A nanobody against a DUF3846 domain-containing protein

This site on a DUF3846 domain-containing protein from Bacillales mixes exposed hydrophobic side chains with aspartates and glutamates. A binder has to cover the greasy surface while paying for any water it strips from the carboxylates.

The target sequence is MNVYAINFNTKTFKIEADVHEIEYNNLDEQYEKLVELLNAEGLDVIDYNDDIAILVDDRGFEKKNNPVFEVKTEDNISCQLAGKLLFVRNIYNEESTDFGSITPQDVFHLKNNLLIALTGVLENTL

The starting nanobody is QVQLVESGGGLVQAGGSLRLACIASGRNSRPKISAWFRQAPGKEREFVAAINWIYGRAYYGESVKGRFTISRDNAKNTVYLQMNRLKPEDTAVYFCAAALEWFLRYENEDNYDFWGQGTQVTVSS

This is the structural model for those sequences.
Amino acid sequence: MNVYAINFNTKTFKIEADVHEIEYNNLDEQYEKLVELLNAEGLDVIDYNDDIAILVDDRGFEKKNNPVFEVKTEDNISCQLAGKLLFVRNIYNEESTDFGSITPQDVFHLKNNLLIALTGVLENTL
Amino acid sequence: QVQLVESGGGLVQAGGSLRLACIASGRNSRPKISAWFRQAPGKEREFVAAINWIYGRAYYGESVKGRFTISRDNAKNTVYLQMNRLKPEDTAVYFCAAALEWFLRYENEDNYDFWGQGTQVTVSS
């Protein structure tokens, strides 16, 4: 399963985007691999559009040094998301909705159309 | 259109158990998120529980955490609410709700696209 990831690199101070490949044998393992890739213990989901979902740490705002991104969905809904962002494809099956591989076409679409900005980095102030 | 039909409501003694079911039917009846809400007479609708259909991860309102369990059966397109250690305060009309899109605030009733008609649960002392 290919996953498009956006993060903030604190060494270069740049937003970085990469495609990762994860392997799994079942949905429990898929969940564990996605949560591991997020550096998280759980995940939340929001739709970018009908075909592309964004996965994020469900506790991202509680963690030090997490980037905060403002993201606009394809329907012009703005949201703030904390931590690494993962983009996956929504797969609509007869019996279920699942997550699947982001395609090269999806990555091209996101690179040209995704509205994203770094709005800050979460700090632990004394 | 998606239709949601609740079943399994009724009268139960305090301390007892009850299992609600919500069956989805119609076109595009594969939700991403399903939930239960409840409304007691004269009160606002209260979030009870929600479930992510892919991973089966559940979220609970504080008043039911540890007593209620939400689950789903993908093959039957059905969501269940197992209610244990019922109290008179659990007396309400229970509504199932479903969404065809992912969103972050599961307790926000405005995010759900489809609603059932509700089923009465009455807990006697």

Numbering is sequential along each chain and follows no antibody scheme. Nothing here is measured: the structures are predictions, and each effect on binding is a computed judgment of the interface. Each variant is built on the running best, initially the starting nanobody, and its changes are kept only if it does better.

The first variant makes two changes in the binder's CDR2, Y55L and R57V. Y55 hydrogen-bonds to target Q30 and lies against Q30, Y31 and F99, while R57 packs and hydrogen-bonds with target Y31. The modelled interface deteriorates sharply, and no reliable pose emerges. Aliphatic side chains cannot supply those hydrogen bonds, though either change could be responsible.

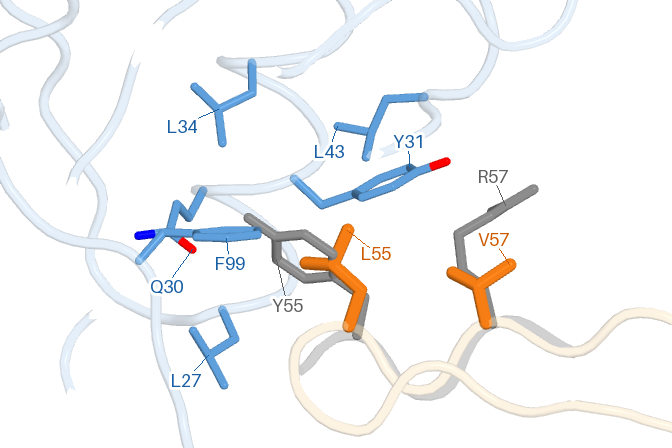
Y55L and R57V, overlaid on the earlier pose, with old side chains gray, new ones orange and target residues, including Q30, Y31 and F99, blue. Only one of the repeated predictions is pictured each time, with dashes for its possible hydrogen bonds; the discussion ignores those that don't recur across predictions.

Next come F103L and N108D in CDR3, where F103 grazes target V45 and N108 has no steady partner. The result is a large deterioration. L103 still grazes V45, D108 finds no partner, and binder Y55 loses its packing against target Q30. The local contacts hardly explain so large an effect.

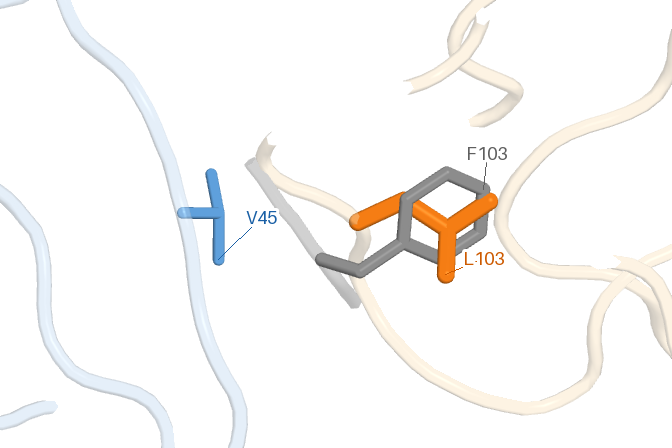
F103L beside target V45.

R30Y and K32S alter CDR1. R30 lies on target E94 and E95, hydrogen-bonding to the E94 backbone. K32 forms a salt bridge with target D47, hydrogen-bonds to Y92 and rests on Y92 and T97. The modelled interface deteriorates severely, leaving the binder's placement uncertain. Removing two positive charges beside acidic residues is a plausible cause.

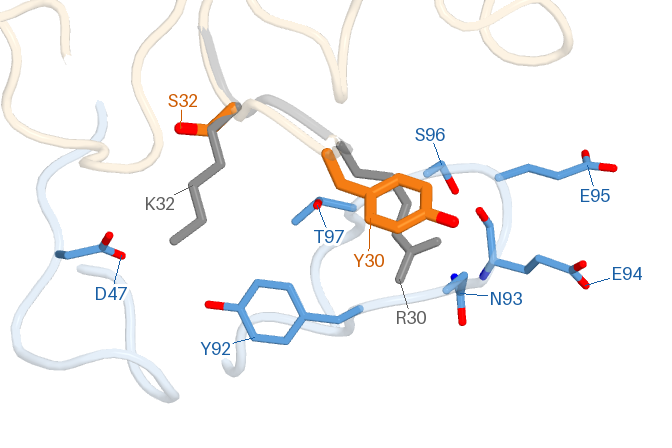
R30Y and K32S, overlaid on the earlier pose, near target D47, Y92, E94 and E95.

R30E changes the same arginine beside target E94 and E95, together with Y59A at a CDR2 tyrosine that skims target L43 and D44. Here too the modelled interface deteriorates greatly, without a dependable pose. The acidic loop probably repels the glutamate, but the missing ring may also matter.

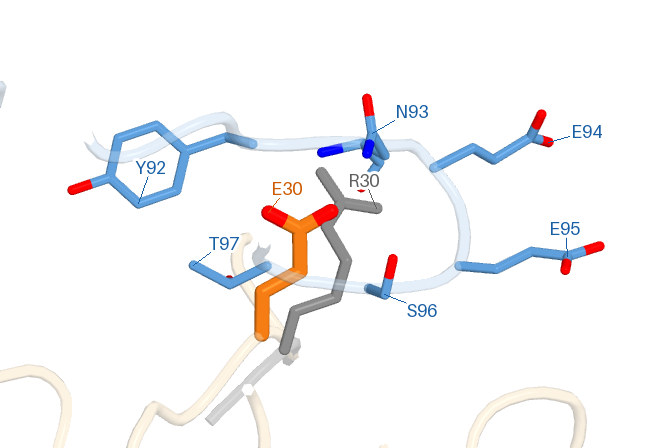
R30E, overlaid on the earlier pose, near target E94 and E95.

R57F alone replaces the arginine that packs and hydrogen-bonds with target Y31. The deterioration is large, and the binder cannot be placed confidently. A phenyl ring apparently cannot stand in for this flexible, charged hydrogen-bond donor.

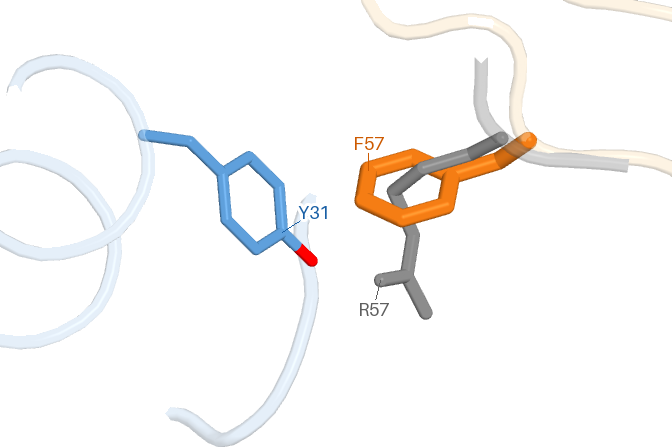
R57F beside target Y31.

Y55W enlarges the ring lying against target Q30, Y31 and F99, and comes with W102H in CDR3. W102 spans target V45, I46, D47 and F99, hydrogen-bonds to N90, and bonds to D47 through its own backbone. The modelled interface deteriorates badly, and no convincing pose remains. Histidine may cover too little of the hydrophobic patch, or tryptophan may fit poorly at 55.

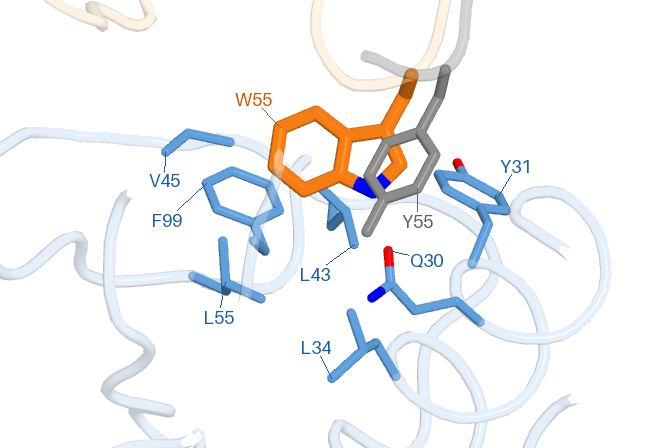
Y55W, overlaid on the earlier pose, among target Q30, Y31, L34 and F99.

E101K reverses the charge of a CDR3 glutamate in marginal contact with target D47. The modelled interface improves, and this variant becomes the running best. K101 forms a salt bridge with target D75, while binder R30 trades packing on target E94 for a hydrogen bond to the E95 backbone. The gain probably comes from turning repulsion into attraction.

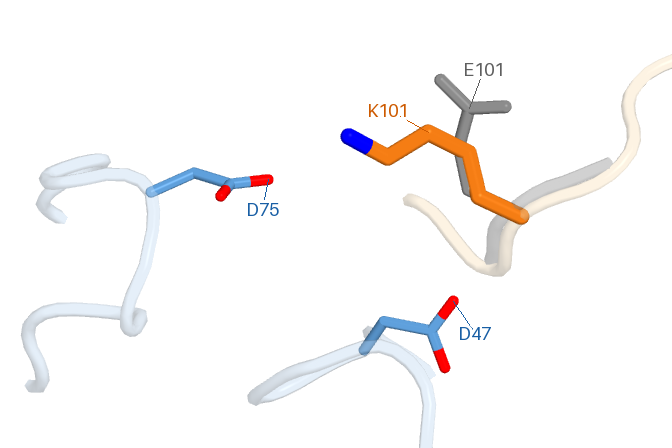
E101K near target D47 and D75.

With K101 carried forward, L104D replaces a CDR3 leucine that rests on target D44 and I46. A steep deterioration follows. The aspartate touches the same two residues but brings its negative charge close to D44. Repulsion there, with poorer hydrophobic cover for I46, is the likely cost.

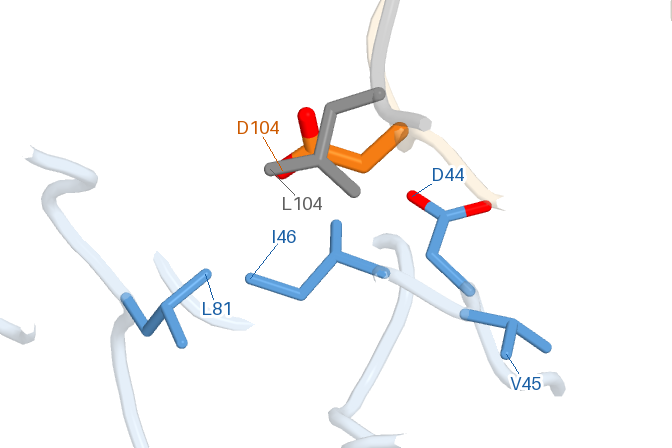
L104D beside target D44 and I46.

K32R exchanges one base for another at the lysine that pairs with target D47 and contacts Y92 and T97. The modelled interface deteriorates. Arginine keeps the Y92 contacts but loses the salt bridge and the packing on T97, which binder P31 and W102 now touch instead. Positive charge alone seems insufficient here, and lysine's shape probably places it better for D47.

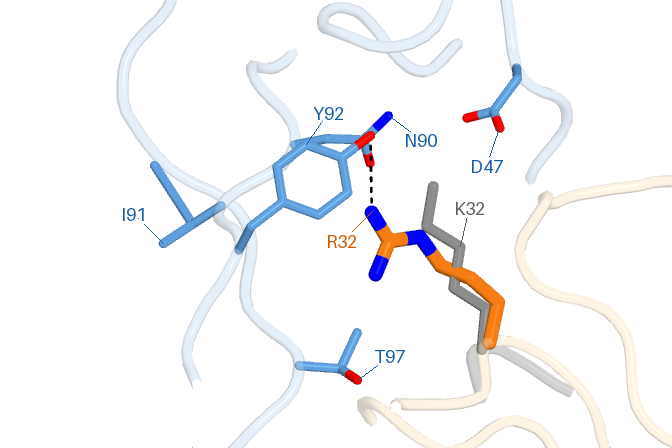
K32R near target D47, Y92 and T97.

F103I and L104T put two beta-branched residues into CDR3. In the running best, F103 brushes target V45 and I46, and L104 sits against D44 and I46. This pair makes the modelled interface deteriorate. I103 still brushes V45 and T104 keeps both neighbors, but binder W102 loses a main-chain hydrogen bond with the backbone of target D47. Branching at either position may distort the loop enough to break it.

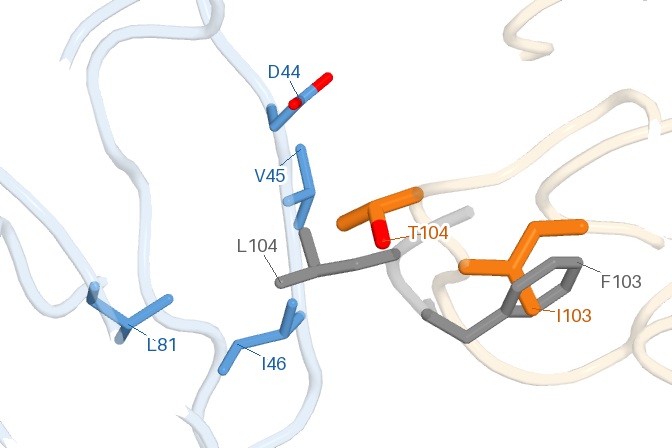
L104T and F103I beside target D44, V45 and I46.

Y106W enlarges a CDR3 tyrosine that only just reaches target D44. The modelled interface is essentially unchanged, and the running best keeps its tyrosine. The tryptophan finds no lasting contact, and binder R57 loses its hydrogen bond to target Y31. Neither ring seems to contribute much, and that hydrogen bond appears dispensable.

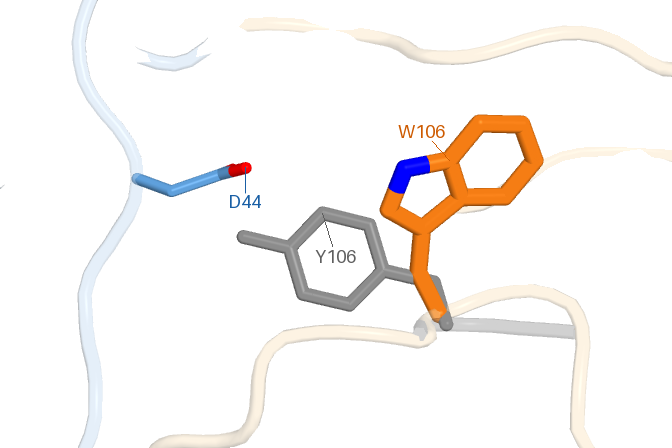
Y106W near target D44.

Y59W and Y106F change two peripheral tyrosines, the first skimming target L43 and D44 and the second only D44. The modelled interface deteriorates. W59 makes no consistent contact, while F106 remains at the edge of D44. These small differences leave the result unexplained.

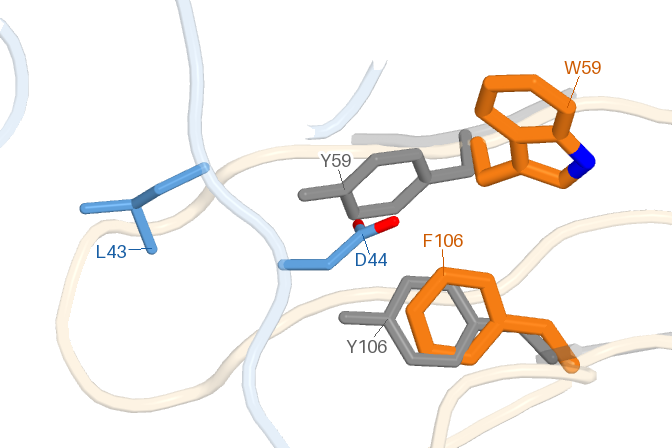
Y59W and Y106F near target L43 and D44.

I54F puts a ring in place of the CDR2 isoleucine lying on target T97, D98 and F99. The deterioration is severe. Phenylalanine keeps those neighbors and also reaches target L27 and Q30, so lost contacts are not the explanation. The ring may crowd a space that isoleucine already fills well.

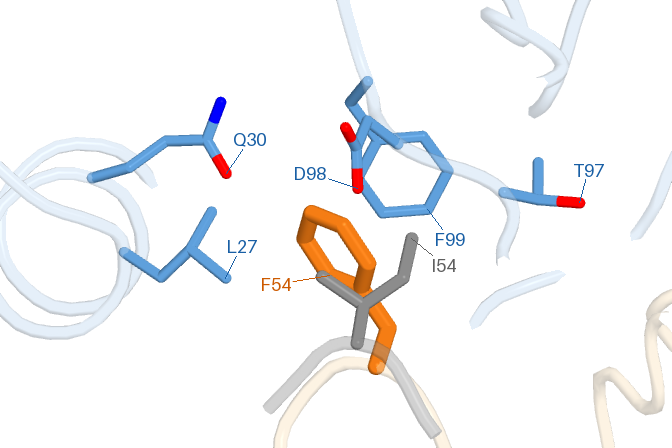
I54F among target L27, Q30, T97, D98 and F99.

Y55V alone shortens the side chain that hydrogen-bonds to target Q30 and lies against Q30, Y31 and F99. The modelled interface deteriorates drastically, with no trustworthy pose. Valine has neither the ring nor the hydroxyl, and the result suggests that tyrosine is an anchor here, consistent with the earlier variants carrying leucine or tryptophan.

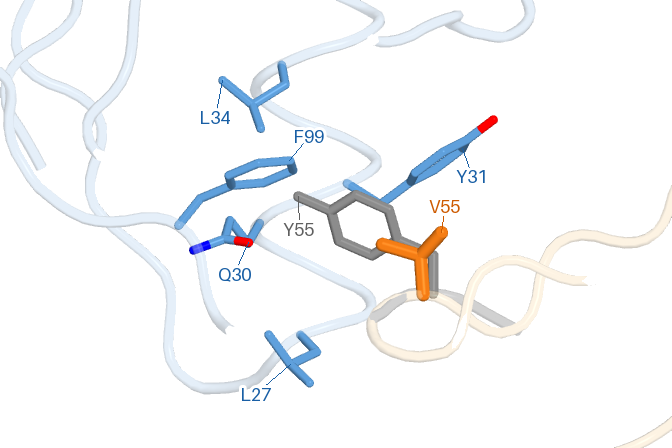
Y55V, overlaid on the earlier pose, near target Q30, Y31 and F99.

R57K changes the arginine on target Y31, while L104T again replaces the leucine on target D44 and I46. Together they make the modelled interface deteriorate. K57 leaves Y31 for a salt bridge with target D58, T104 touches only D44, and binder Y106 gains a hydrogen bond to D44. The new polar contacts may not repay the lost packing. Both variants with T104 fare worse, though neither isolates it.

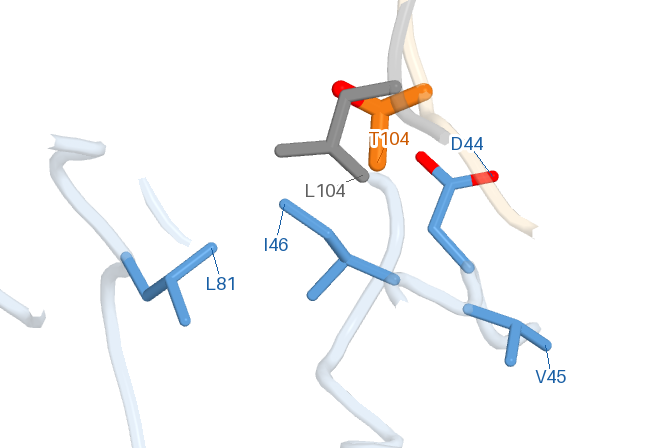
L104T near target D44 and I46.

N52R and Y106R introduce arginines at a CDR2 asparagine that grazes target V45 and at the tyrosine on the fringe of target D44. The modelled interface improves, giving a new running best. Both arginines form salt bridges with D44, and R52 also hydrogen-bonds to the target L43 backbone and lies on V45. Binder I54 gives up its packing on target T97, as does R57 on Y31. Pairing the D44 carboxylate probably outweighs those losses, although the credit cannot be divided between the two changes.

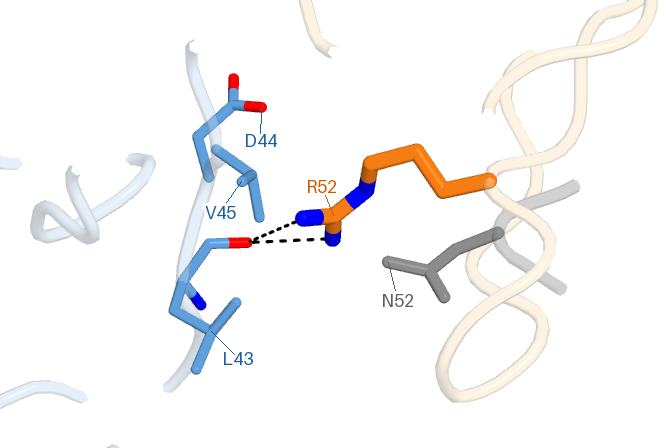
N52R beside target L43, D44 and V45.

The best design overall carries N52R, E101K and Y106R. Its interface is confidently predicted and greatly improved over the start. Its sequence is QVQLVESGGGLVQAGGSLRLACIASGRNSRPKISAWFRQAPGKEREFVAAIRWIYGRAYYGESVKGRFTISRDNAKNTVYLQMNRLKPEDTAVYFCAAALKWFLRRENEDNYDFWGQGTQVTVSS

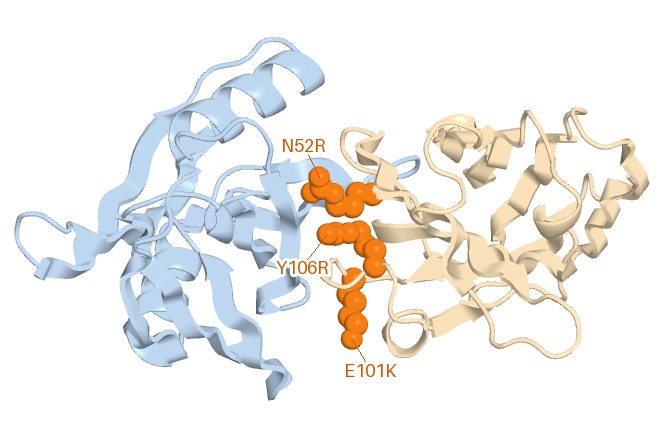
The final complex, with the target pale blue, the binder pale orange and the side chains from N52R, E101K and Y106R as orange spheres.

The predictions favor a closely fitted hydrophobic center surrounded by positive charge. At the center, binder W102 covers target V45, I46 and F99 and holds the D47 backbone, Y55 supplies a ring for Y31 and F99 and a hydrogen bond to Q30, and I54 and L104 provide aliphatic packing. Around them, binder K32 pairs with target D47, R52 and R106 with D44, and R57 now with D58, while R30 holds the backbone of E94 and E95. Lysine is favored over glutamate at 101, although its bridge to target D75 is not among the final contacts.

The predictions disfavor acidic side chains facing the target's carboxylates, a ring at binder position 54, a hydrophobic residue at 57 and the loss of Y55. They also argue against arginine in place of K32 and, less certainly, against beta-branched residues just after W102. The favored places to add positive charge are lightly engaged positions within reach of a target aspartate.